Nanobody mutations against a bacterial HEAT repeat protein

The target was a bacterial HEAT repeat domain-containing protein, possibly a single domain of it. The site was a mostly helical surface bearing aromatic, aliphatic and charged side chains.

Target sequence: MKEGIGMLFKKKTLDEKMEKYVKHHDWYAIQEEITGSKEGKIAAAKALGASDDQSSVDLLLRFVDDADDDVVFAACESLRKVGSEHDTADLLARMQKIPEDRQAIRDEIGKTVQELHHRP

Starting nanobody (VHH) sequence: EVQLVESGGGVVQPGGSLRLSCAASGFRLRGYDMYWYRQAAGIERELIAAITRSGNLFYVDSVKGRFTISRDNSENTMYLQMNSLRAEDTGLYYCARIVPLSHPPQYRFFLFSWGQGTLVTVSS

Predicted structure:
């Protein structure tokens, strides 16, 4: 697989590519990766935690709706880094739509809301 | 009826300069983040530069210092000034409006509007 690097396949390679895409605001490349796989979504969620622009936060909030718990955990971790108290109402609204049998996800969202409220 | 029309491409010698234009209709440029991408034969479309709605500028490393993105809100036109052109800059150049969707259908996170592109050839 040669994603412009011409090198071998590692998980670190996907994370490194995604970091470059996020740094460069390459939303086209990011969208291509996240529509292709769960691994692409997780890599994007992690990389977006190093960006402070609103598009990155908006994408992370969208990942909170994901059906895969690992994607949601990665998104919440990044939101605790780059989100703000202005995002807490959105997070609470999304939490209300999470089925009760996904309690770990509801707890993760709640933890994230609490952390964003206590930001200085 | 959003439209983006690129122009200003052409054939230029290495070291030369070109100025690309992206004329927008159906929306006002100042309200959106705007982007320049390029695509060489056999290669995926790659980001070159961006200008945010607040006016912040962004460049990929390969063009930083050589290319300058700007916009003229009164003419509803975005520009890419390309200096010190190299053979590797040859390709089809597109401008784009990219809008994040707050409530997208499943896994469509962005709405992309592209122009048809303008060809830049850097030939020795």
């Amino acid at each position: 697989m040669k994603e412009g690097i011409g090198m071998l396949f590692k998980k670190k390679t996907l994370d490194e590519k995604m970091e470059k895409y996020v740094k460069h605001h390459d939303w086209y490349a990011i969208q291509e990766e996240i529509t292709g796989s769960k691994e692409g979504k997780i890599a994007a969620a992690k990389a977006l935690g190093a960006s402070d622009d609103q598009s990155s936060v908006d994408l992370l909030l969208r990942f909170v709706d994901d059906a895969d718990d690992d994607v949601v955990f990665a998104a919440c971790e990044s939101l605790r880094k780059v989100g703000s108290e202005h995002d807490t109402a959105d997070l609470l609204a999304r939490m209300q739509k999470i089925p009760e049998d996904r309690q770990a996800i509801r707890d993760e969202i709640g933890k994230t809301v609490q952390e964003l409220h206590h930001r200085p | 009826e959003v439209q983006l029309v690129e122009s200003g491409g052409g054939v230029v010698q290495p070291g030369g300069s070109l100025r690309l234009s992206c004329a927008a209709s159906g929306f006002r440029l100042r309200g959106y983040d705007m982007y320049w991408y390029r695509q060489a034969a056999g290669i995926e479309r790659e980001l070159i530069a961006a200008i945010t709605r607040s006016g912040n500028l962004f460049y990929v490393d390969s063009v930083k210092g050589r290319f300058t993105i700007s916009r003229d809100n009164s003419e509803n036109t975005m520009y890419l000034q390309m200096n010190s052109l190299r053979a590797e800059d040859t390709g089809l150049y597109y401008c784009a409006r990219i809008v994040p969707l707050s409530h997208p259908p499943q896994y469509r996170f962005f709405l992309f509007s592209w122009g048809q592109g303008t060809l830049v050839t850097v030939s020795s």

All structures were computed rather than measured, and each outcome reflects how a structure prediction model scored that variant's interface. Each variant was made from the best design so far, called the template. Residues are numbered sequentially along each chain, without an antibody scheme, and all mutations were in the binder.

1. F58L in CDR2 with F110N in CDR3 was inferior by the score to the starting design. Two aromatic rings gave way to a smaller hydrophobe and a polar amide. Neither design could be placed reliably on the target, so contacts could not explain the result.

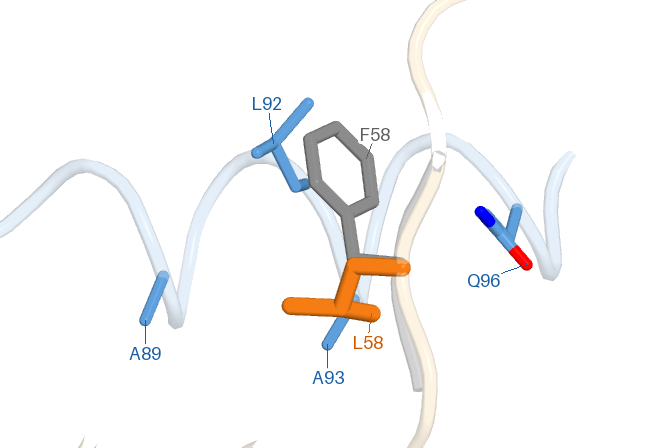
F58L near target A89, L92, A93 and Q96, with the old binder laid onto the new pose (old side chain gray, new orange, target residues blue). These views use one predicted model apiece and draw its polar contacts as dashes; a bond that most other predictions lack is treated as absent in the text.

2. F109W with F110V also scored as inferior. One CDR3 ring grew and its neighbor became a short branched side chain, while the binding geometry remained uncertain.

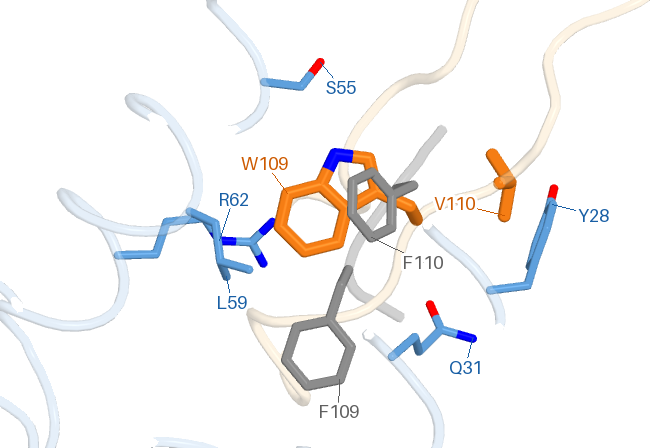
F109W and F110V near target Y28, Q31, L59 and R62, with the old binder laid onto the new pose.

3. F109L with F110H gave an inferior score, leaving the starting design as the template. The phenylalanine pair became an aliphatic side chain and a more polar ring, again with no dependable pose to interpret.

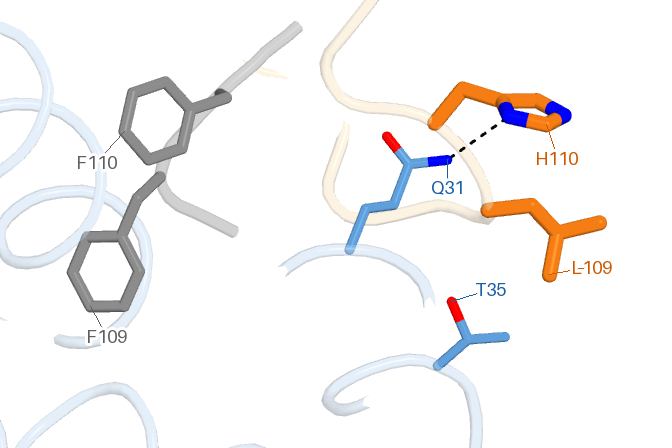
F109L and F110H near target Q31 and T35, with the old binder laid onto the new pose.

4. Y107G in CDR3 was superior by the score and became the template. The binder now had an interpretable pose, although G107 itself made no consistent contact. Removing the bulky ring, or adding glycine's backbone freedom, may have let the loop settle against the target.

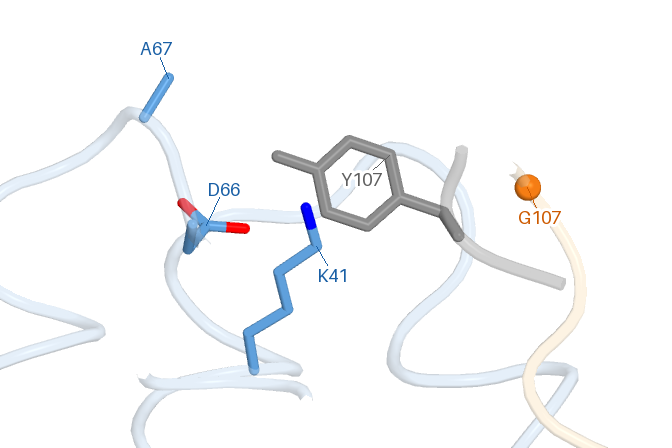
Y107G with target K41, D66 and A67.

5. P100L in CDR3 scored as far superior and was carried forward with Y107G. Proline had rested on target S55, whereas leucine lay against target D58, L59 and R62. Its longer nonpolar side chain probably covered this helical surface better. Binder G107 also gained a backbone hydrogen bond to target Q31. The improvement came although binder Y35 lost contact with target H25, binder R108 lost a backbone hydrogen bond to target R62, and binder E44 approached the like-charged target E32.

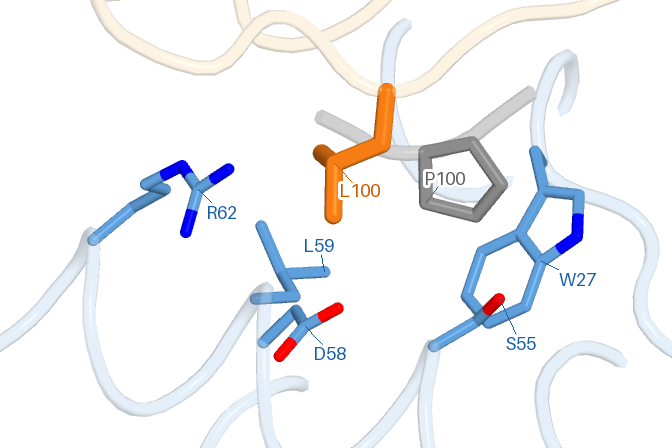
P100L with target W27, S55, D58, L59 and R62.

6. F109L alone was inferior to the new template by the score. Leucine kept the backbone hydrogen bond to target Q31 and the contacts with target I34, L59 and F63, but no longer reached R62. A broad ring apparently spanned this patch better, even though the variant separated binder E44 from target E32.

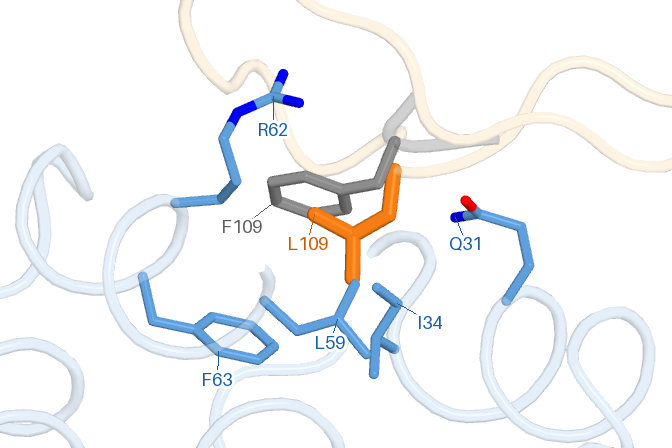
F109L with target Q31, I34, L59, R62 and F63.

7. F110M with F112L, both in CDR3, produced a far inferior score. In the template, F110 had touched target W27, Q31 and L59, and F112 had touched target W27, Y28 and Q31. Without the two rings, the binder had no reliable placement. They probably anchored the loop, but this variant could not apportion the loss.

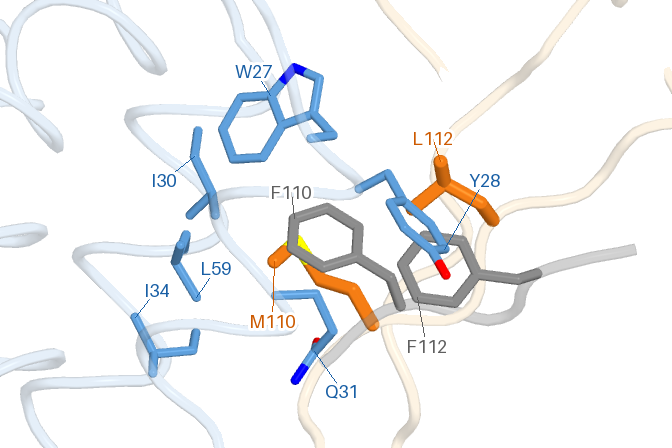
F110M and F112L with target W27, Y28, Q31 and L59.

8. F112L by itself was inferior by the score. Of the ring's three target partners, leucine retained only Y28, and the binder shifted. Framework Y37 lost its hydrogen bonds to target D26 and Y28, while binder D33 gained hydrogen bonds to target Q54 but neared the like-charged D53. The milder outcome suggested that F110M had added to the loss in variant 7.

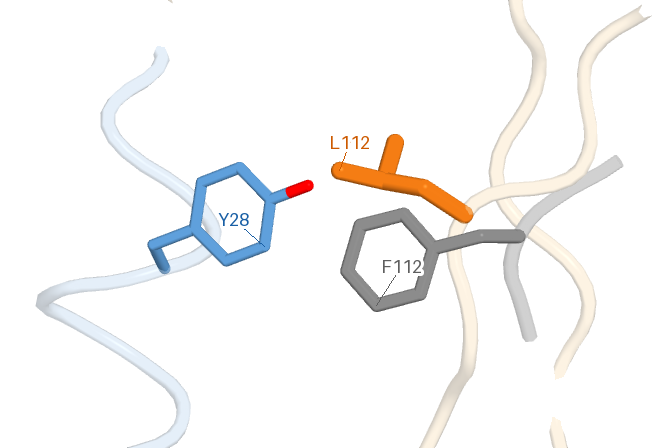
F112L beside target Y28, with the old binder laid onto the new pose.

9. F110D scored as far inferior. Phenylalanine had lain against target W27, Q31 and L59, with a backbone hydrogen bond to Q31, whereas aspartate yielded no trustworthy pose. A short, charged side chain was probably costly to bury on this largely nonpolar surface.

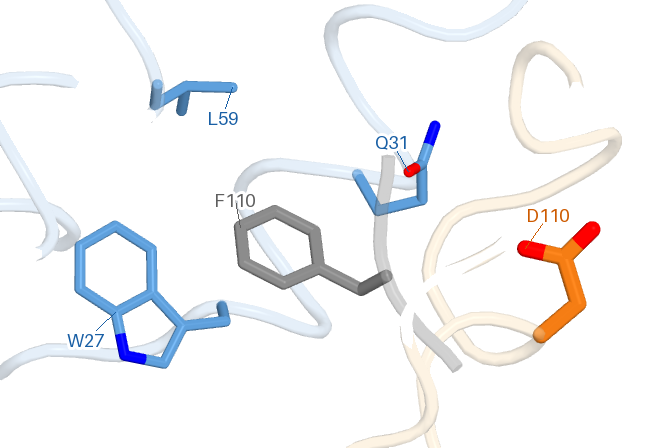
F110D with target W27, Q31 and L59, the variant laid onto the earlier design's pose.

10. F109D was likewise far inferior by the score. Aspartate formed a salt bridge with target R62 and kept the Q31 backbone bond and L59 contact, but lost target I34 and F63. Binder R45 also came away from target Y28. The charge pair apparently could not replace the hydrophobic coverage.

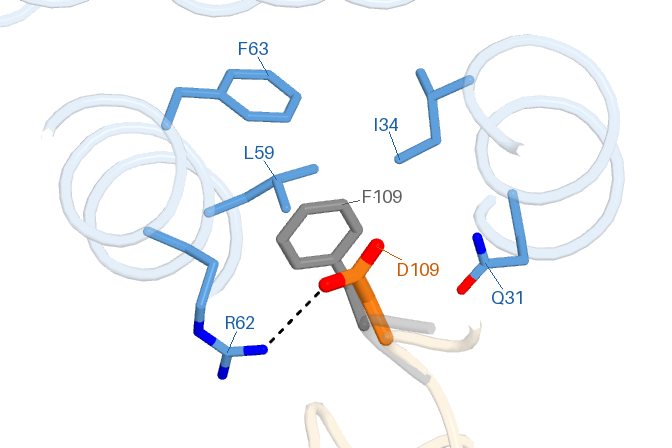
F109D with target Q31, I34, L59, R62 and F63.

11. F109E gave another far inferior score. The longer acid also paired with target R62 and still missed I34 and F63, supporting the inference that this position needed nonpolar bulk more than a complementary charge.

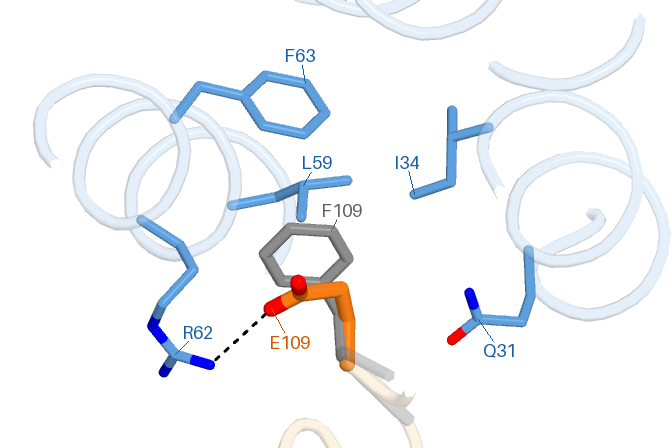
F109E with target Q31, I34, L59, R62 and F63.

12. S102D with F109Y, both in CDR3, was superior by the score, and both mutations joined the template. Where serine had made a backbone hydrogen bond to target R62, aspartate made a salt bridge. Tyrosine preserved all of phenylalanine's contacts, and binder E44 moved away from target E32. Pairing with R62 while keeping a ring at 109 plausibly helped, but neither mutation was tested alone.

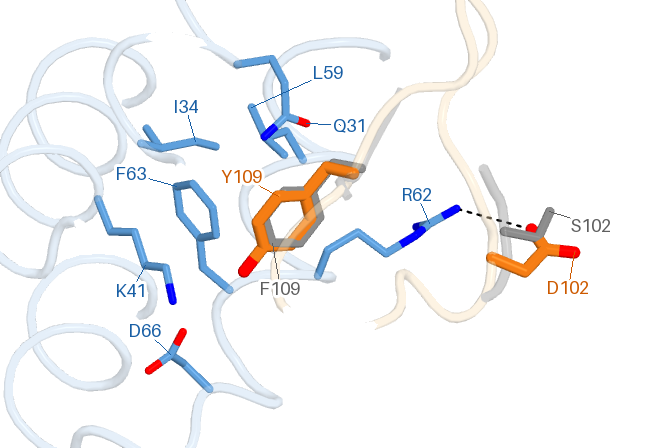
S102D and F109Y with target Q31, I34, L59, R62 and F63.

13. I98L in CDR3 scored as inferior to this template. Both isomers touched target W27, but binder V60 lost target H24, and binder G107 and F112 lost their contacts with target Q31. New salt bridges, from binder D102 and R108 to target R94 and E32 respectively, did not compensate. The altered branching may have disturbed the surrounding fit.

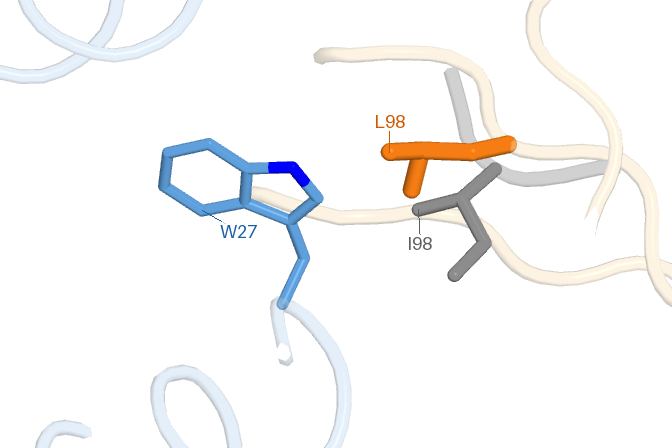
I98L beside target W27.

14. G31D in CDR1 with I98L was far inferior by the score. L98 still touched target W27, while binder Y37 lost its packing against target D26 and binder F112 left target Q31, despite new contacts from binder D102 and R108. Comparison with variant 13 suggested an added cost from G31D. Neither residue at binder position 31 made a lasting contact, so the cause was unclear.

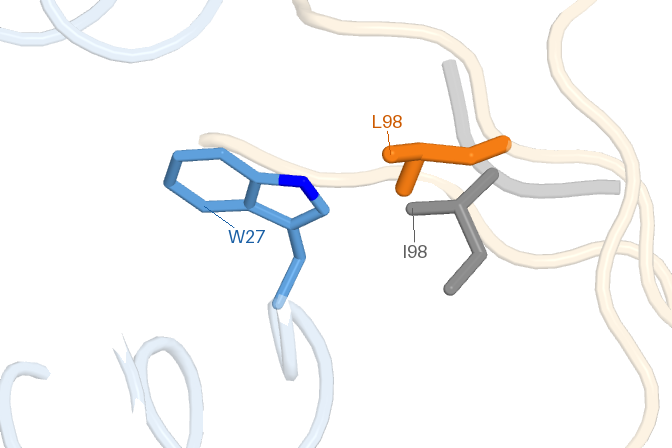
The I98L mutation of this pair, beside target W27.

15. L101N in CDR3 returned an inferior score. The polar asparagine made the same backbone hydrogen bond to target R62 as leucine had, so the contacts did not account for the decline.

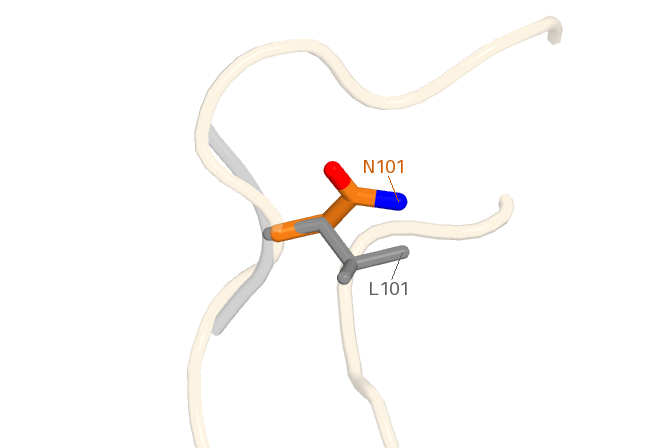
L101N, with no target residue close enough to be drawn.

16. I98L with R108K was far inferior by the score. As in variant 13, L98 stayed on target W27 while binder V60 and F112 lost target H24 and Q31, respectively. Arginine and lysine at 108 both only grazed target Q31, leaving the larger drop unexplained.

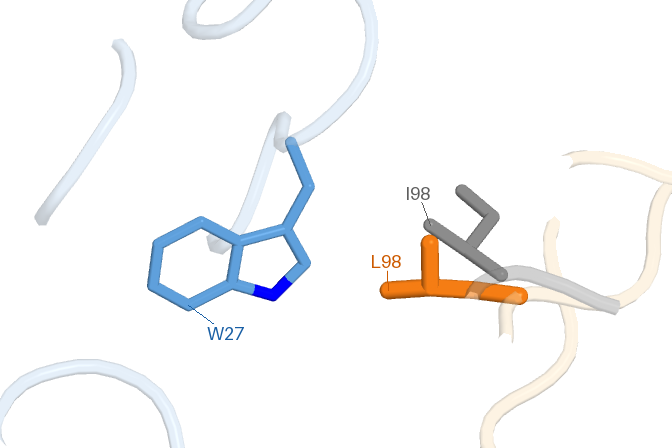
I98L in this variant, beside target W27.

The best design overall was variant 12, carrying P100L, S102D, Y107G and F109Y. It was far superior to the start by the score, and its interface was predicted with confidence.

Final sequence: EVQLVESGGGVVQPGGSLRLSCAASGFRLRGYDMYWYRQAAGIERELIAAITRSGNLFYVDSVKGRFTISRDNSENTMYLQMNSLRAEDTGLYYCARIVLLDHPPQGRYFLFSWGQGTLVTVSS

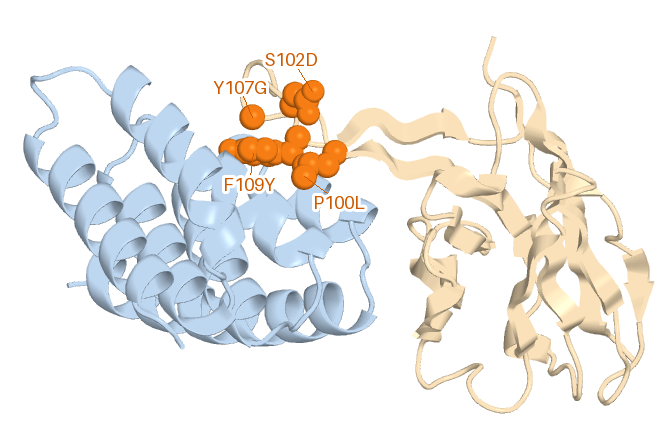
The final complex, with the target pale blue, the binder pale orange and side chains that differ from the start as orange spheres.

The predictions favored a hydrophobic CDR3 face: leucine at 100 against target D58, L59 and R62, an aromatic ring at 109 across target I34, L59, R62 and F63, and phenylalanines at 110 and 112 around target W27 and Q31. They preferred glycine to tyrosine at 107, isoleucine to leucine at 98, and leucine to asparagine at 101. Backbone hydrogen bonds tied the loop to target Q31 and R62, while binder Y35, Y37, L47, F58, V60 and W114 covered target H24 through Y28. An acid facing target R62 was favored at 102, at least alongside Y109. The predictions argued against acids at 109 or 110, against trading the rings at 109, 110 and 112 for aliphatic side chains, and against adding G31D or R108K to I98L.